Side-chain substitutions in a minibinder against dual specificity protein phosphatase 23

The site on dual specificity protein phosphatase 23 posed a mixed chemical problem: hydrophobic side chains lay among glycines and small polar residues. A binder covering such a surface has to match its shape while compensating for the water it displaces from polar groups.

Target sequence: MTSAQPPNFSWVAPKKLAGMAMPRMPAHYQFLLENGIQHLVSLCERKPPHHDTCPGVKLHRIKIEDFCAPSMDQIKRFLSIVEEANSKGEGVAVHCMLGFGRTGTMLACYL

Starting binder, 75 residues: GKIPVKIRLDGPSDDPTTKVLLKFFIGTVREIQRHLSRRERRRKLIDKTEIYLFAFARLGLRLHVDIDGETYVLN

Backbone model:
């Protein structure tokens, strides 16, 4: 099995929550599984490619317009996904296109 | 051109979470500067700065951001 670290992958809370850029190949999803991450929150308007090749990672879509702030409902949904996953010992990764703007805002809201 | 932005973080901060949060803030600033018009850059820089000011405060740190000569900081 081939795994590769996704671009800009960083744990903000080890084993609980990481930020990253959009995954681009099956190896990126394999890396998530190997690191205990079974949930991917996508903030992009486009669905991340190759997600269907790795059913062990559940995709959660919370679309946020580029350079816009998330709504309170979007933040609550994100935090709920993280809390539920972490209660089962499962990690979460959140991504946008490049892994900084929208991703960073959600990580800042988590903290 | 780009809007001058100066970033300074005060406090005892060797922990990895602080370094990661700073990475995301710096990356956000660069993304805004690269992709938005000058008018939109200033507004988006201020908005993101406010979010990160509070995030670093929750970690016990004081973030200082100077955007085009105006300093943003909590307390």
């Amino acid at each position: 099995m081939t795994s590769a670290q996704p671009p800009n992958f960083s744990w903000v809370a080890p084993k609980k929550l990481a930020g990253m850029a959009m995954p681009r190949m099956p190896a990126h999803y394999q890396f998530l599984l190997e690191n205990g991450i079974q949930h991917l929150v996508s903030l992009c308007e486009r669905k991340p490619p190759h997600h269907d090749t790795c059913p062990g990672v559940k995709l959660h879509r919370i679309k946020i317009e580029d350079f816009c702030a998330p709504s309170m409902d979007q933040i609550k949904r994100f935090l709920s996904i993280v809390e539920e996953a972490n209660s089962k010992g499962e990690g979460v990764a959140v991504h946008c296109m490049l892994g900084f703007g929208r991703t960073g805002t959600m990580l800042a809201c988590y903290l | 051109g780009k809007i001058p932005v100066k970033i300074r973080l005060d406090g005892p901060s060797d922990d990895p979470t602080t370094k990661v949060l700073l990475k995301f803030f710096i990356g956000t600033v660069r993304e805004i500067q690269r992709h938005l018009s000058r008018r939109e850059r200033r507004r988006k820089l201020i908005d993101k700065t406010e979010i990160y000011l509070f995030a670093f405060a929750r970690l016990g740190l004081r973030l200082h951001v100077d955007i085009d000569g105006e300093t943003y900081v909590l307390n």

The binder faced the site mainly with two helices. In each round, a script made substitutions in the parent, meaning the best design so far. Substituted residues belong to the binder, and their contact partners to the target. All structures and outcomes were model predictions, and none was tested experimentally.

1. Thr17 to Tyr was paired with Leu36 to Ser. Thr17, on helix 1, had hydrogen-bonded to the target's Val12 backbone and touched Leu111, while loop residue Leu36 had rested against Phe67. The binder was now predicted to bind less readily, and the parent stayed. No reliable pose emerged, so neither a bulkier side chain at 17 nor a more polar one at 36 could be singled out.

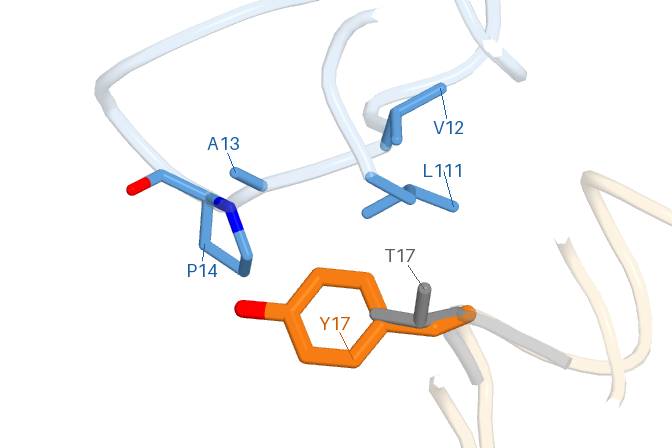
Thr17 to Tyr, with the old side chain gray, the new one orange, and target Val12, Ala13, Pro14 and Leu111 blue. Here and below, any dashes link polar atoms that lie close in one sampled model; the text follows the consensus of the predictions, so the two can differ.

2. Asp47 to Glu lengthened a helix 2 residue that had no persistent target contact. With it applied, predicted binding was about the same, and the parent was kept. Glu47 only grazed target Ala69, probably too lightly to matter.

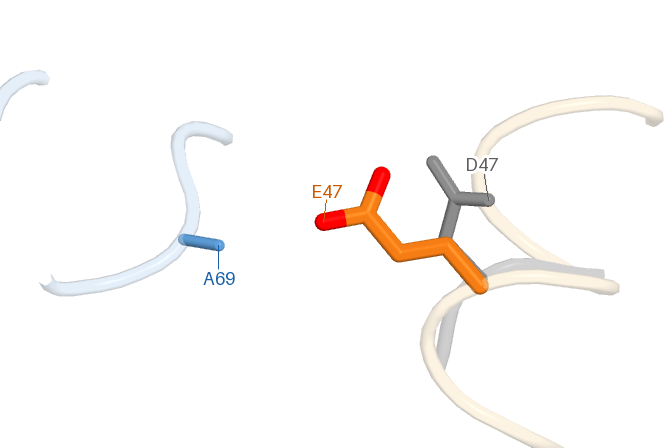
Asp47 to Glu beside target Ala69.

3. Phe24 to Arg and Thr28 to Ala altered helix 1. Phe24 had lain against target Ser10, Gly19, Gly99, Phe100, Thr103, Gly104 and Leu107; Thr28 had hydrogen-bonded to the Phe100 backbone and touched Gly101. Placed in the parent, the pair shifted predicted binding favorably and was carried forward. Arg24 hydrogen-bonded to the backbones of target Asn8, Gly19 and Gly99 and the side chains of Asn8 and Ser10, while Ala28 made little contact. A guanidinium group plausibly satisfied oxygens that a phenyl ring could only cover, although the two substitutions were not separated.

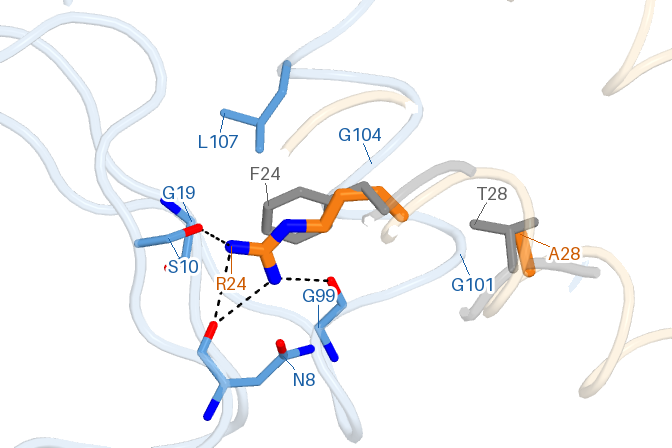
Phe24 to Arg and Thr28 to Ala with target Asn8, Ser10, Gly19, Gly99 and Gly101.

4. Leu36 to Arg, Lys44 to Gln and Ile51 to Arg came together. Leu36 and Lys44 had contacted target Phe67, the lysine also bonding to its backbone, and Ile51 had touched Thr105. Against the parent, the variant was at a large predicted disadvantage and was dropped. It could not be placed with confidence; putting charges at two hydrophobic contacts may have been costly.

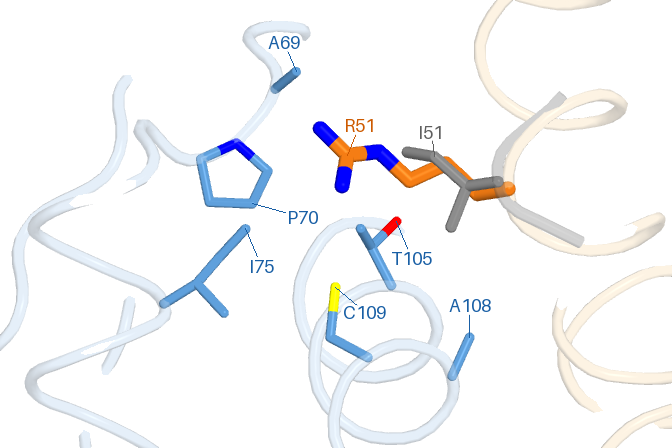
Ile51 to Arg near target Ala69, Pro70, Thr105 and Cys109.

5. Arg24 to Leu and Ala28 to Trp replaced the hydrogen-bonding arginine and an alanine that had grazed target Phe100 and Gly101. The modelled binder now bound less readily, and the parent stayed. Leu24 touched target Phe100 and Gly104, Trp28 lay against Phe100 and Gly101, and binder Glu31 lost its bond to Gly101. The added hydrophobic surface apparently did not repay the lost hydrogen bonds.

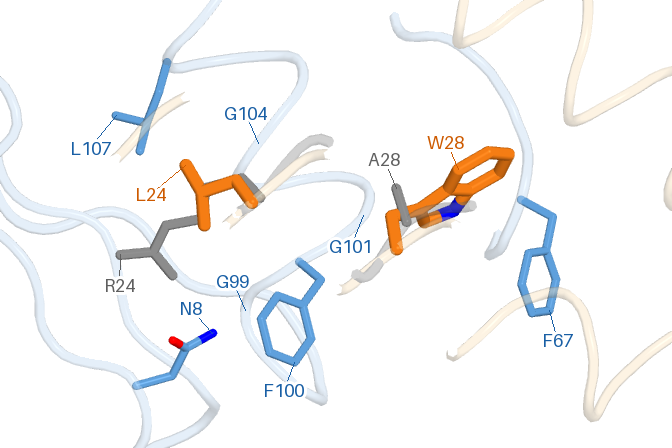
Arg24 to Leu and Ala28 to Trp with target Asn8, Phe100, Gly101 and Gly104.

6. Arg58 to Met changed a helix 2 residue that had hydrogen-bonded to the backbones of target Ala108 and Leu111 and leaned on Leu111. With it applied, predicted binding was greatly reduced, and Arg58 was retained. No dependable pose was found. Methionine is long but cannot donate side-chain hydrogen bonds, which suggested that arginine's polar tip mattered here.

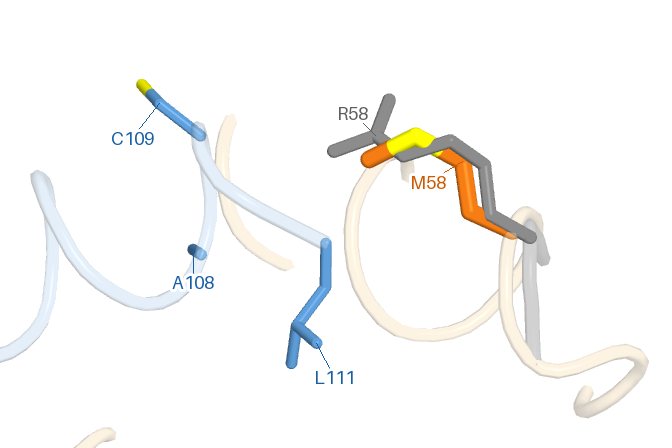
Arg58 to Met, laid onto the parent's pose, with target Ala108, Cys109 and Leu111.

7. Arg24 to Phe and Ala28 to Thr were joined by Lys44 to Arg. Arg24 had bonded into the target pocket lined by Asn8, Gly19 and Gly99, Ala28 had skimmed Gly101, and Lys44 had held Phe67. The set shifted predicted binding unfavorably and was discarded. Phe24 and Thr28 resumed their starting contacts, and Arg44 reproduced those of lysine, pointing to the reversions as the likelier cause.

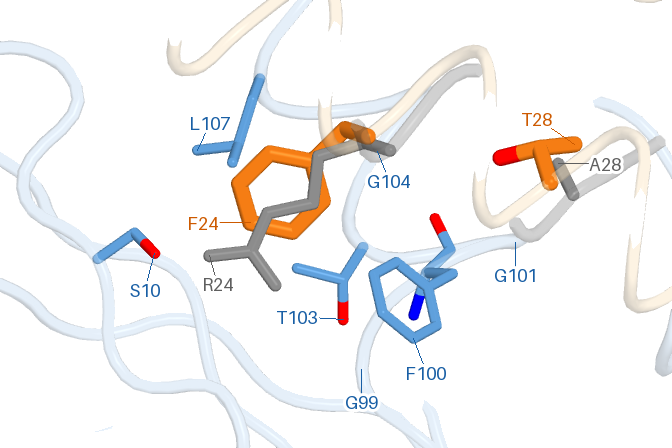
Arg24 to Phe and Ala28 to Thr with target Ser10, Gly99, Phe100 and Gly101.

8. Thr17 to Val accompanied Val20 to Phe on helix 1. Thr17 had bonded to the target's Val12 backbone, and Val20 had touched Ser10. The computed comparison strongly favored the parent, which was kept. The variant had no trustworthy pose. Valine lacks threonine's hydroxyl, and phenylalanine may have crowded the target strand; either could have contributed.

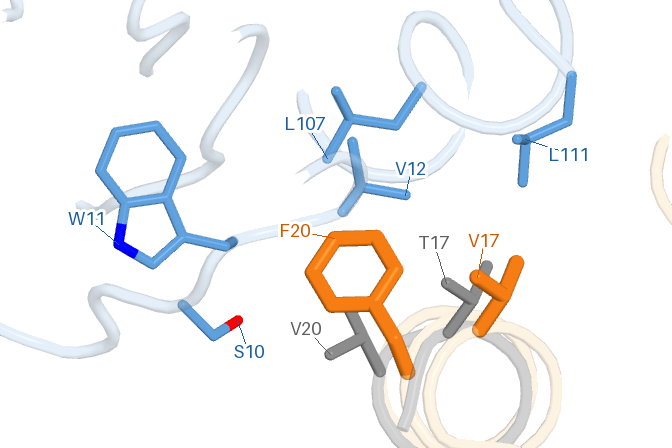
Thr17 to Val and Val20 to Phe near target Ser10, Trp11, Val12 and Leu111.

9. Val20 to Ala, Arg24 to Gly and Ile51 to Met changed residues that had met target Ser10, the Gly19 pocket and Thr105, respectively. The binder was now expected to bind far less readily, and the parent stood. Its placement was uncertain. Glycine removed the side chain that had filled the pocket and might also have loosened helix 1, though its share of the loss was unknown.

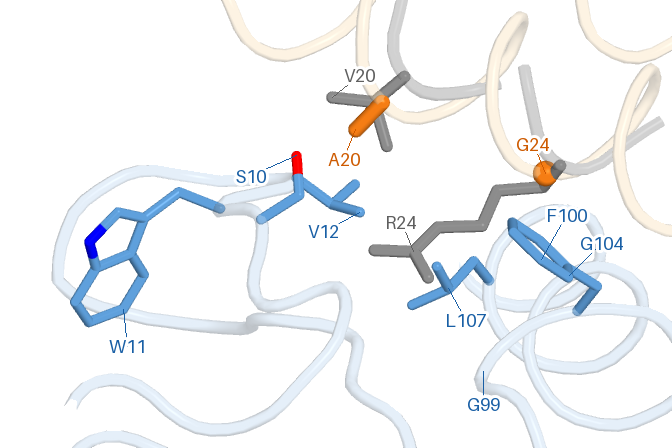
Arg24 to Gly and Val20 to Ala with target Ser10, Val12, Gly99 and Leu107.

10. Ala28 to Thr, Gln33 to Glu and Lys44 to Arg were combined. Ala28 had brushed target Phe100 and Gly101, Gln33 had no lasting contact, and Lys44 had engaged Phe67. With these applied, modelled binding was reduced, and none was kept. Thr28 gained a hydrogen bond to the target's Gly101 backbone, Arg44 preserved the Phe67 contacts, and Glu33 stayed off the interface. The contacts did not explain the decline.

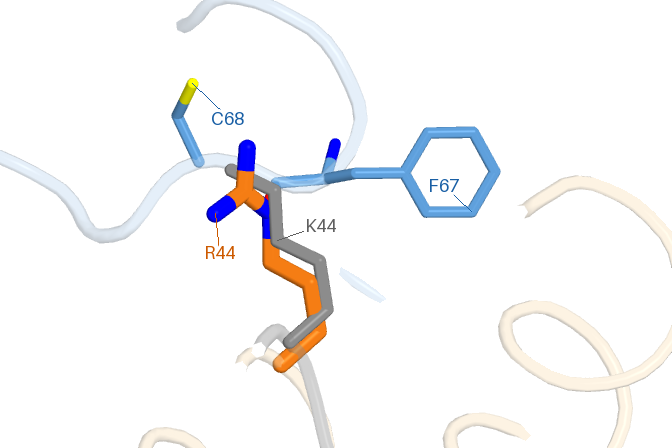
Lys44 to Arg beside target Phe67 and Cys68.

11. Ala28 to Val came with Glu31 to Val. Ala28 had made only glancing contact, whereas Glu31, a helical turn away, had touched target Phe67, Leu98 and Phe100 and bonded to the Gly101 backbone. The pair shifted predicted binding sharply for the worse and was dropped. No pose was convincing. Valine could not replace glutamate's reach or hydrogen bond, and two beta-branched residues may have strained the helix.

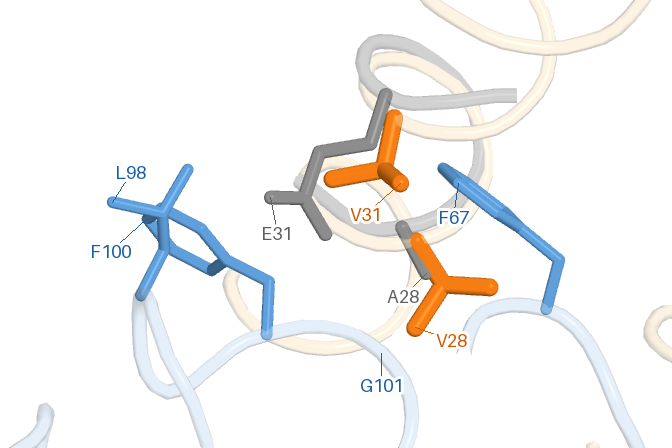
Glu31 to Val and Ala28 to Val, laid onto the parent's pose, with target Phe67, Leu98, Phe100 and Gly101.

12. Arg24 to Phe and Ala28 to Thr were tried with Lys48 to Met. The first two positions had faced the target pocket and nearby Gly101; Lys48, on helix 2, had hydrogen-bonded to Thr105 and the Gly101 backbone. The predicted advantage went to the parent, which stayed. Phe24 refilled the pocket, Thr28 touched Gly101, and Met48 lay against target Cys68, Ala69 and Thr105. Both 24 and 48 had traded hydrogen bonds for packing alone, a possible reason for the loss.

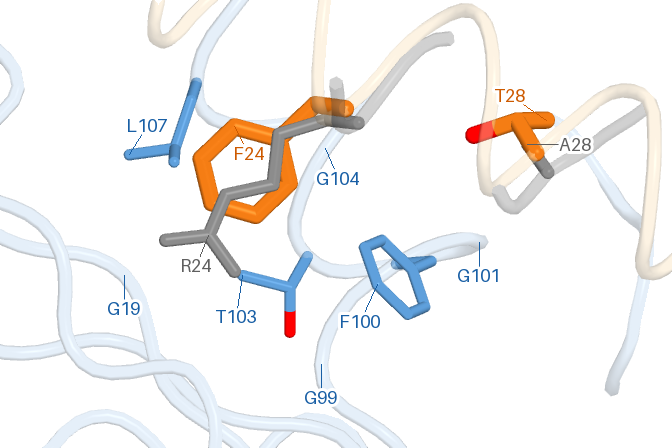
Arg24 to Phe and Ala28 to Thr with target Gly19, Phe100, Gly101 and Gly104.

13. Arg24 to Phe was paired with Leu74 to Tyr. Arg24 had bonded within the target pocket, while loop residue Leu74 had no regular partner. The binder was now computed to bind less readily, and the parent remained. Phe24 packed without hydrogen bonding, and binder Ile51 and Arg58 lost their links to target Thr105 and Ala108, respectively. Since Tyr74 stayed clear of the target, the result suggested that arginine itself was preferred at 24.

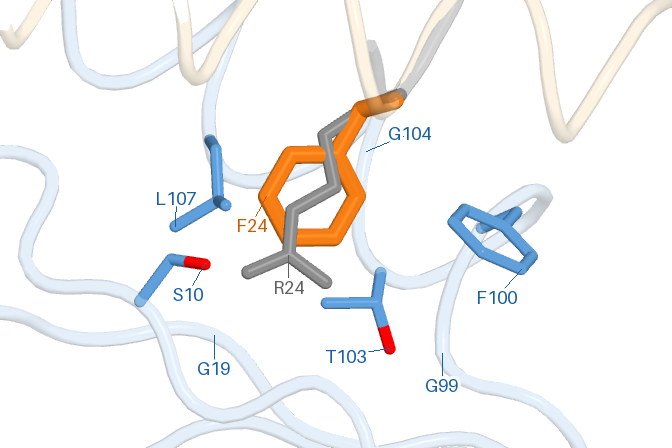
Arg24 to Phe among target Ser10, Gly19, Gly99, Phe100 and Leu107.

14. Lys48 to Tyr replaced the amine that had bonded to target Gly101 and Thr105. With it applied, predicted binding was enhanced, and the variant became the parent. Tyr48 fitted against target Phe67, Cys68, Ala69, Gly101 and Thr105 and hydrogen-bonded to the Cys68 and Arg102 backbones. Binder Ile51 gained contact with target Cys109, and binder Tyr52 with Thr105. Ring and hydroxyl together apparently outweighed the backbone bonds lost by binder Glu31 and Lys44.

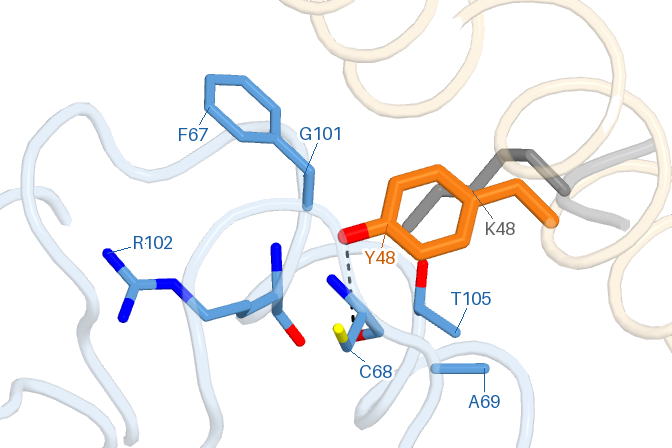
Lys48 to Tyr with target Phe67, Cys68, Ala69, Gly101, Arg102 and Thr105.

15. Arg24 to Phe, Tyr48 to Arg and His64 to Phe were made together. Arg24 had occupied the target pocket, Tyr48 had lain between Phe67 and Thr105, and His64, on a binder strand, had no stable contact. The set shifted modelled binding very unfavorably and was rejected. Phe24 made no hydrogen bonds, Arg48 bonded to target Gly101 and Thr105 without tyrosine's packing, and Phe64 remained uninvolved. Losses at 24 and 48 probably added up.

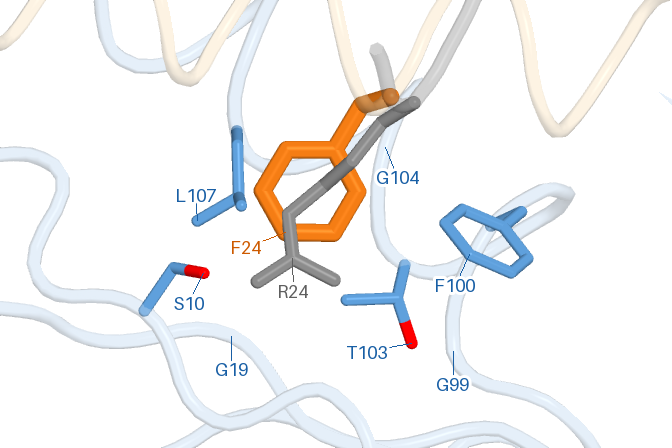
Arg24 to Phe with target Ser10, Gly19, Gly99, Gly104 and Leu107.

16. Lys44 to Thr shortened a helix 2 residue that had rested on target Phe67. In predicted binding the parent held the advantage, and it was retained. Thr44 still touched Phe67, and binder Glu31 and Ile32 regained contacts, but binder Tyr48 lost target Cys68 and binder Ile51 lost Cys109. The substitution may have altered how helix 2 sat on the target.

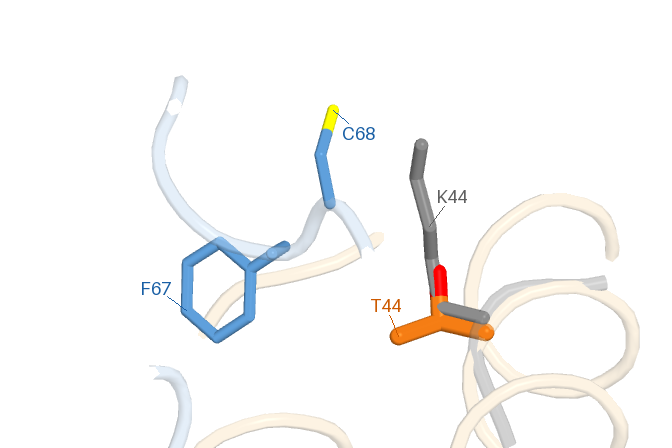
Lys44 to Thr beside target Phe67 and Cys68.

17. Ile32 to Leu, Asp47 to Trp and Tyr48 to Ser were combined. Ile32 and Asp47 had only skimmed target Phe67 and Ala69, respectively, whereas Tyr48 had packed broadly and bonded to Cys68 and Arg102. The binder was now predicted to bind much less readily, and the parent stayed. No clear pose resulted. Serine's hydroxyl probably fell short of tyrosine's partners, though the other substitutions could have contributed.

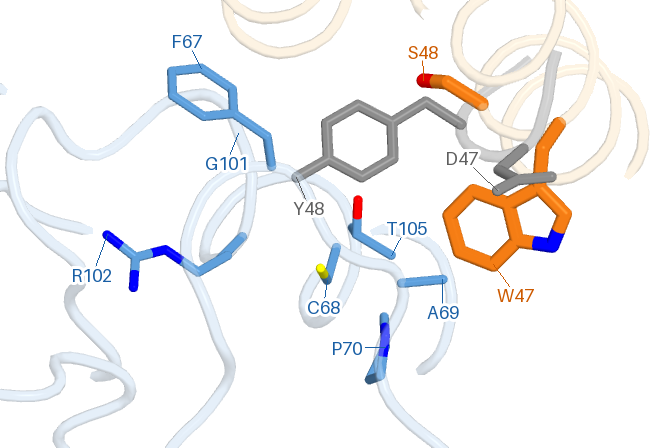
Tyr48 to Ser and Asp47 to Trp near target Phe67, Cys68, Ala69, Pro70 and Arg102.

18. Arg24 to Gln, Ile51 to Thr and Ala55 to Val changed residues that had met the target pocket, Thr105 with Cys109, and Ala108, respectively. With these applied, expected binding fell steeply, and none was kept. The complex could not be modelled reliably. Shorter, neutral glutamine may have missed arginine's partners, or the other two changes may have disturbed helix 2 packing.

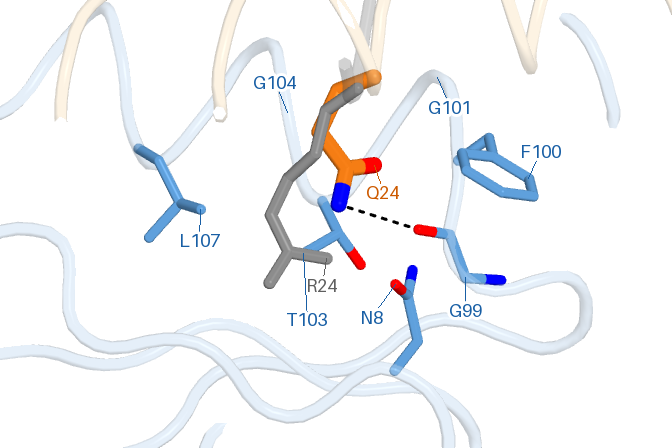
Arg24 to Gln with target Asn8, Gly99, Phe100, Gly104 and Leu107.

19. Leu21 to Ile, Lys23 to Ala and Ile32 to Met all lay on helix 1. Leu21 had touched target Ala108 and Leu111, Lys23 had leaned on Phe100, and Ile32 had grazed Phe67. Placed in the parent, they shifted predicted binding favorably and were carried forward. Ile21 met target Leu107 and Leu111, Ala23 scarcely reached Phe100, and binder Met32 and Glu31 packed against Phe67, although Tyr48 lost its bond to Cys68. Better coverage of Phe67 was a plausible reason, but no substitution was isolated.

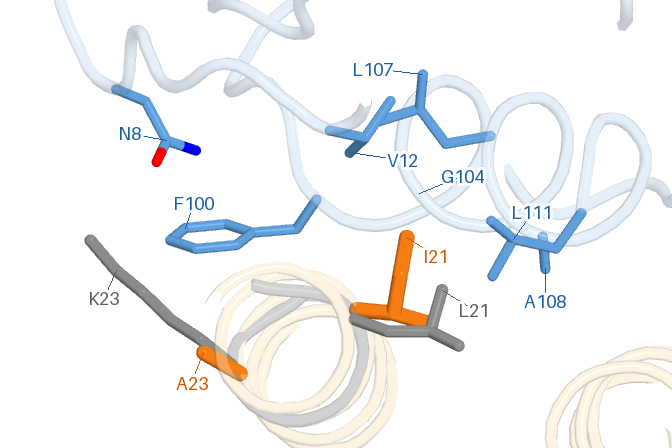
Leu21 to Ile and Lys23 to Ala with target Phe100, Leu107, Ala108 and Leu111.

The round 19 variant was the best overall, with a confidently modelled interface and far better predicted binding than the start. It carried Leu21 to Ile, Lys23 to Ala, Phe24 to Arg, Thr28 to Ala, Ile32 to Met and Lys48 to Tyr.

Final binder: GKIPVKIRLDGPSDDPTTKVILARFIGAVREMQRHLSRRERRRKLIDYTEIYLFAFARLGLRLHVDIDGETYVLN

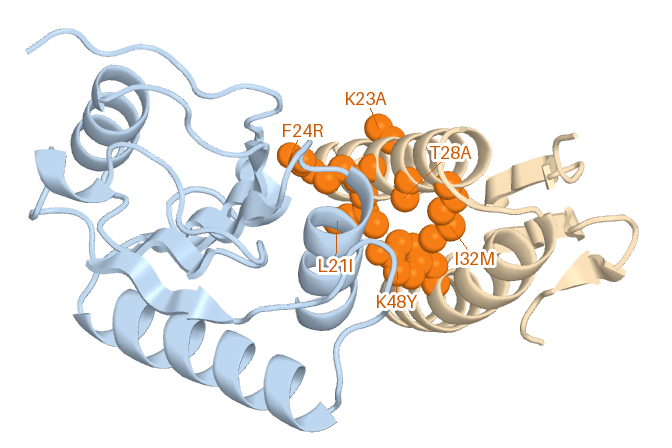
The final complex, with the target pale blue, the binder pale orange, and side chains differing from the start as orange spheres.

Against this target, the predictions favored side chains that both packed and hydrogen-bonded to exposed backbone. Binder Arg24 did so in the pocket at target Asn8, Gly19 and Gly99, Tyr48 at Arg102, and Arg58 at Ala108 and Leu111. Single substitutions supported Tyr48 and Arg58, along with lysine over threonine at 44, while the case for Arg24 came from repeated combinations. Binder Thr17 and Tyr52 made similar backbone bonds, though the first was never varied alone and the second not at all.

Around these anchors, the favored design covered target Phe67 with Glu31, Met32, His35, Leu36 and Lys44, kept aliphatic residues at binder positions 20, 21, 51 and 55, and had a small alanine at 28. The predictions argued against replacing either anchoring arginine with a purely hydrophobic residue. Less directly, they also disfavored shortening the anchors or putting polar or charged groups at binder positions 36 and 51.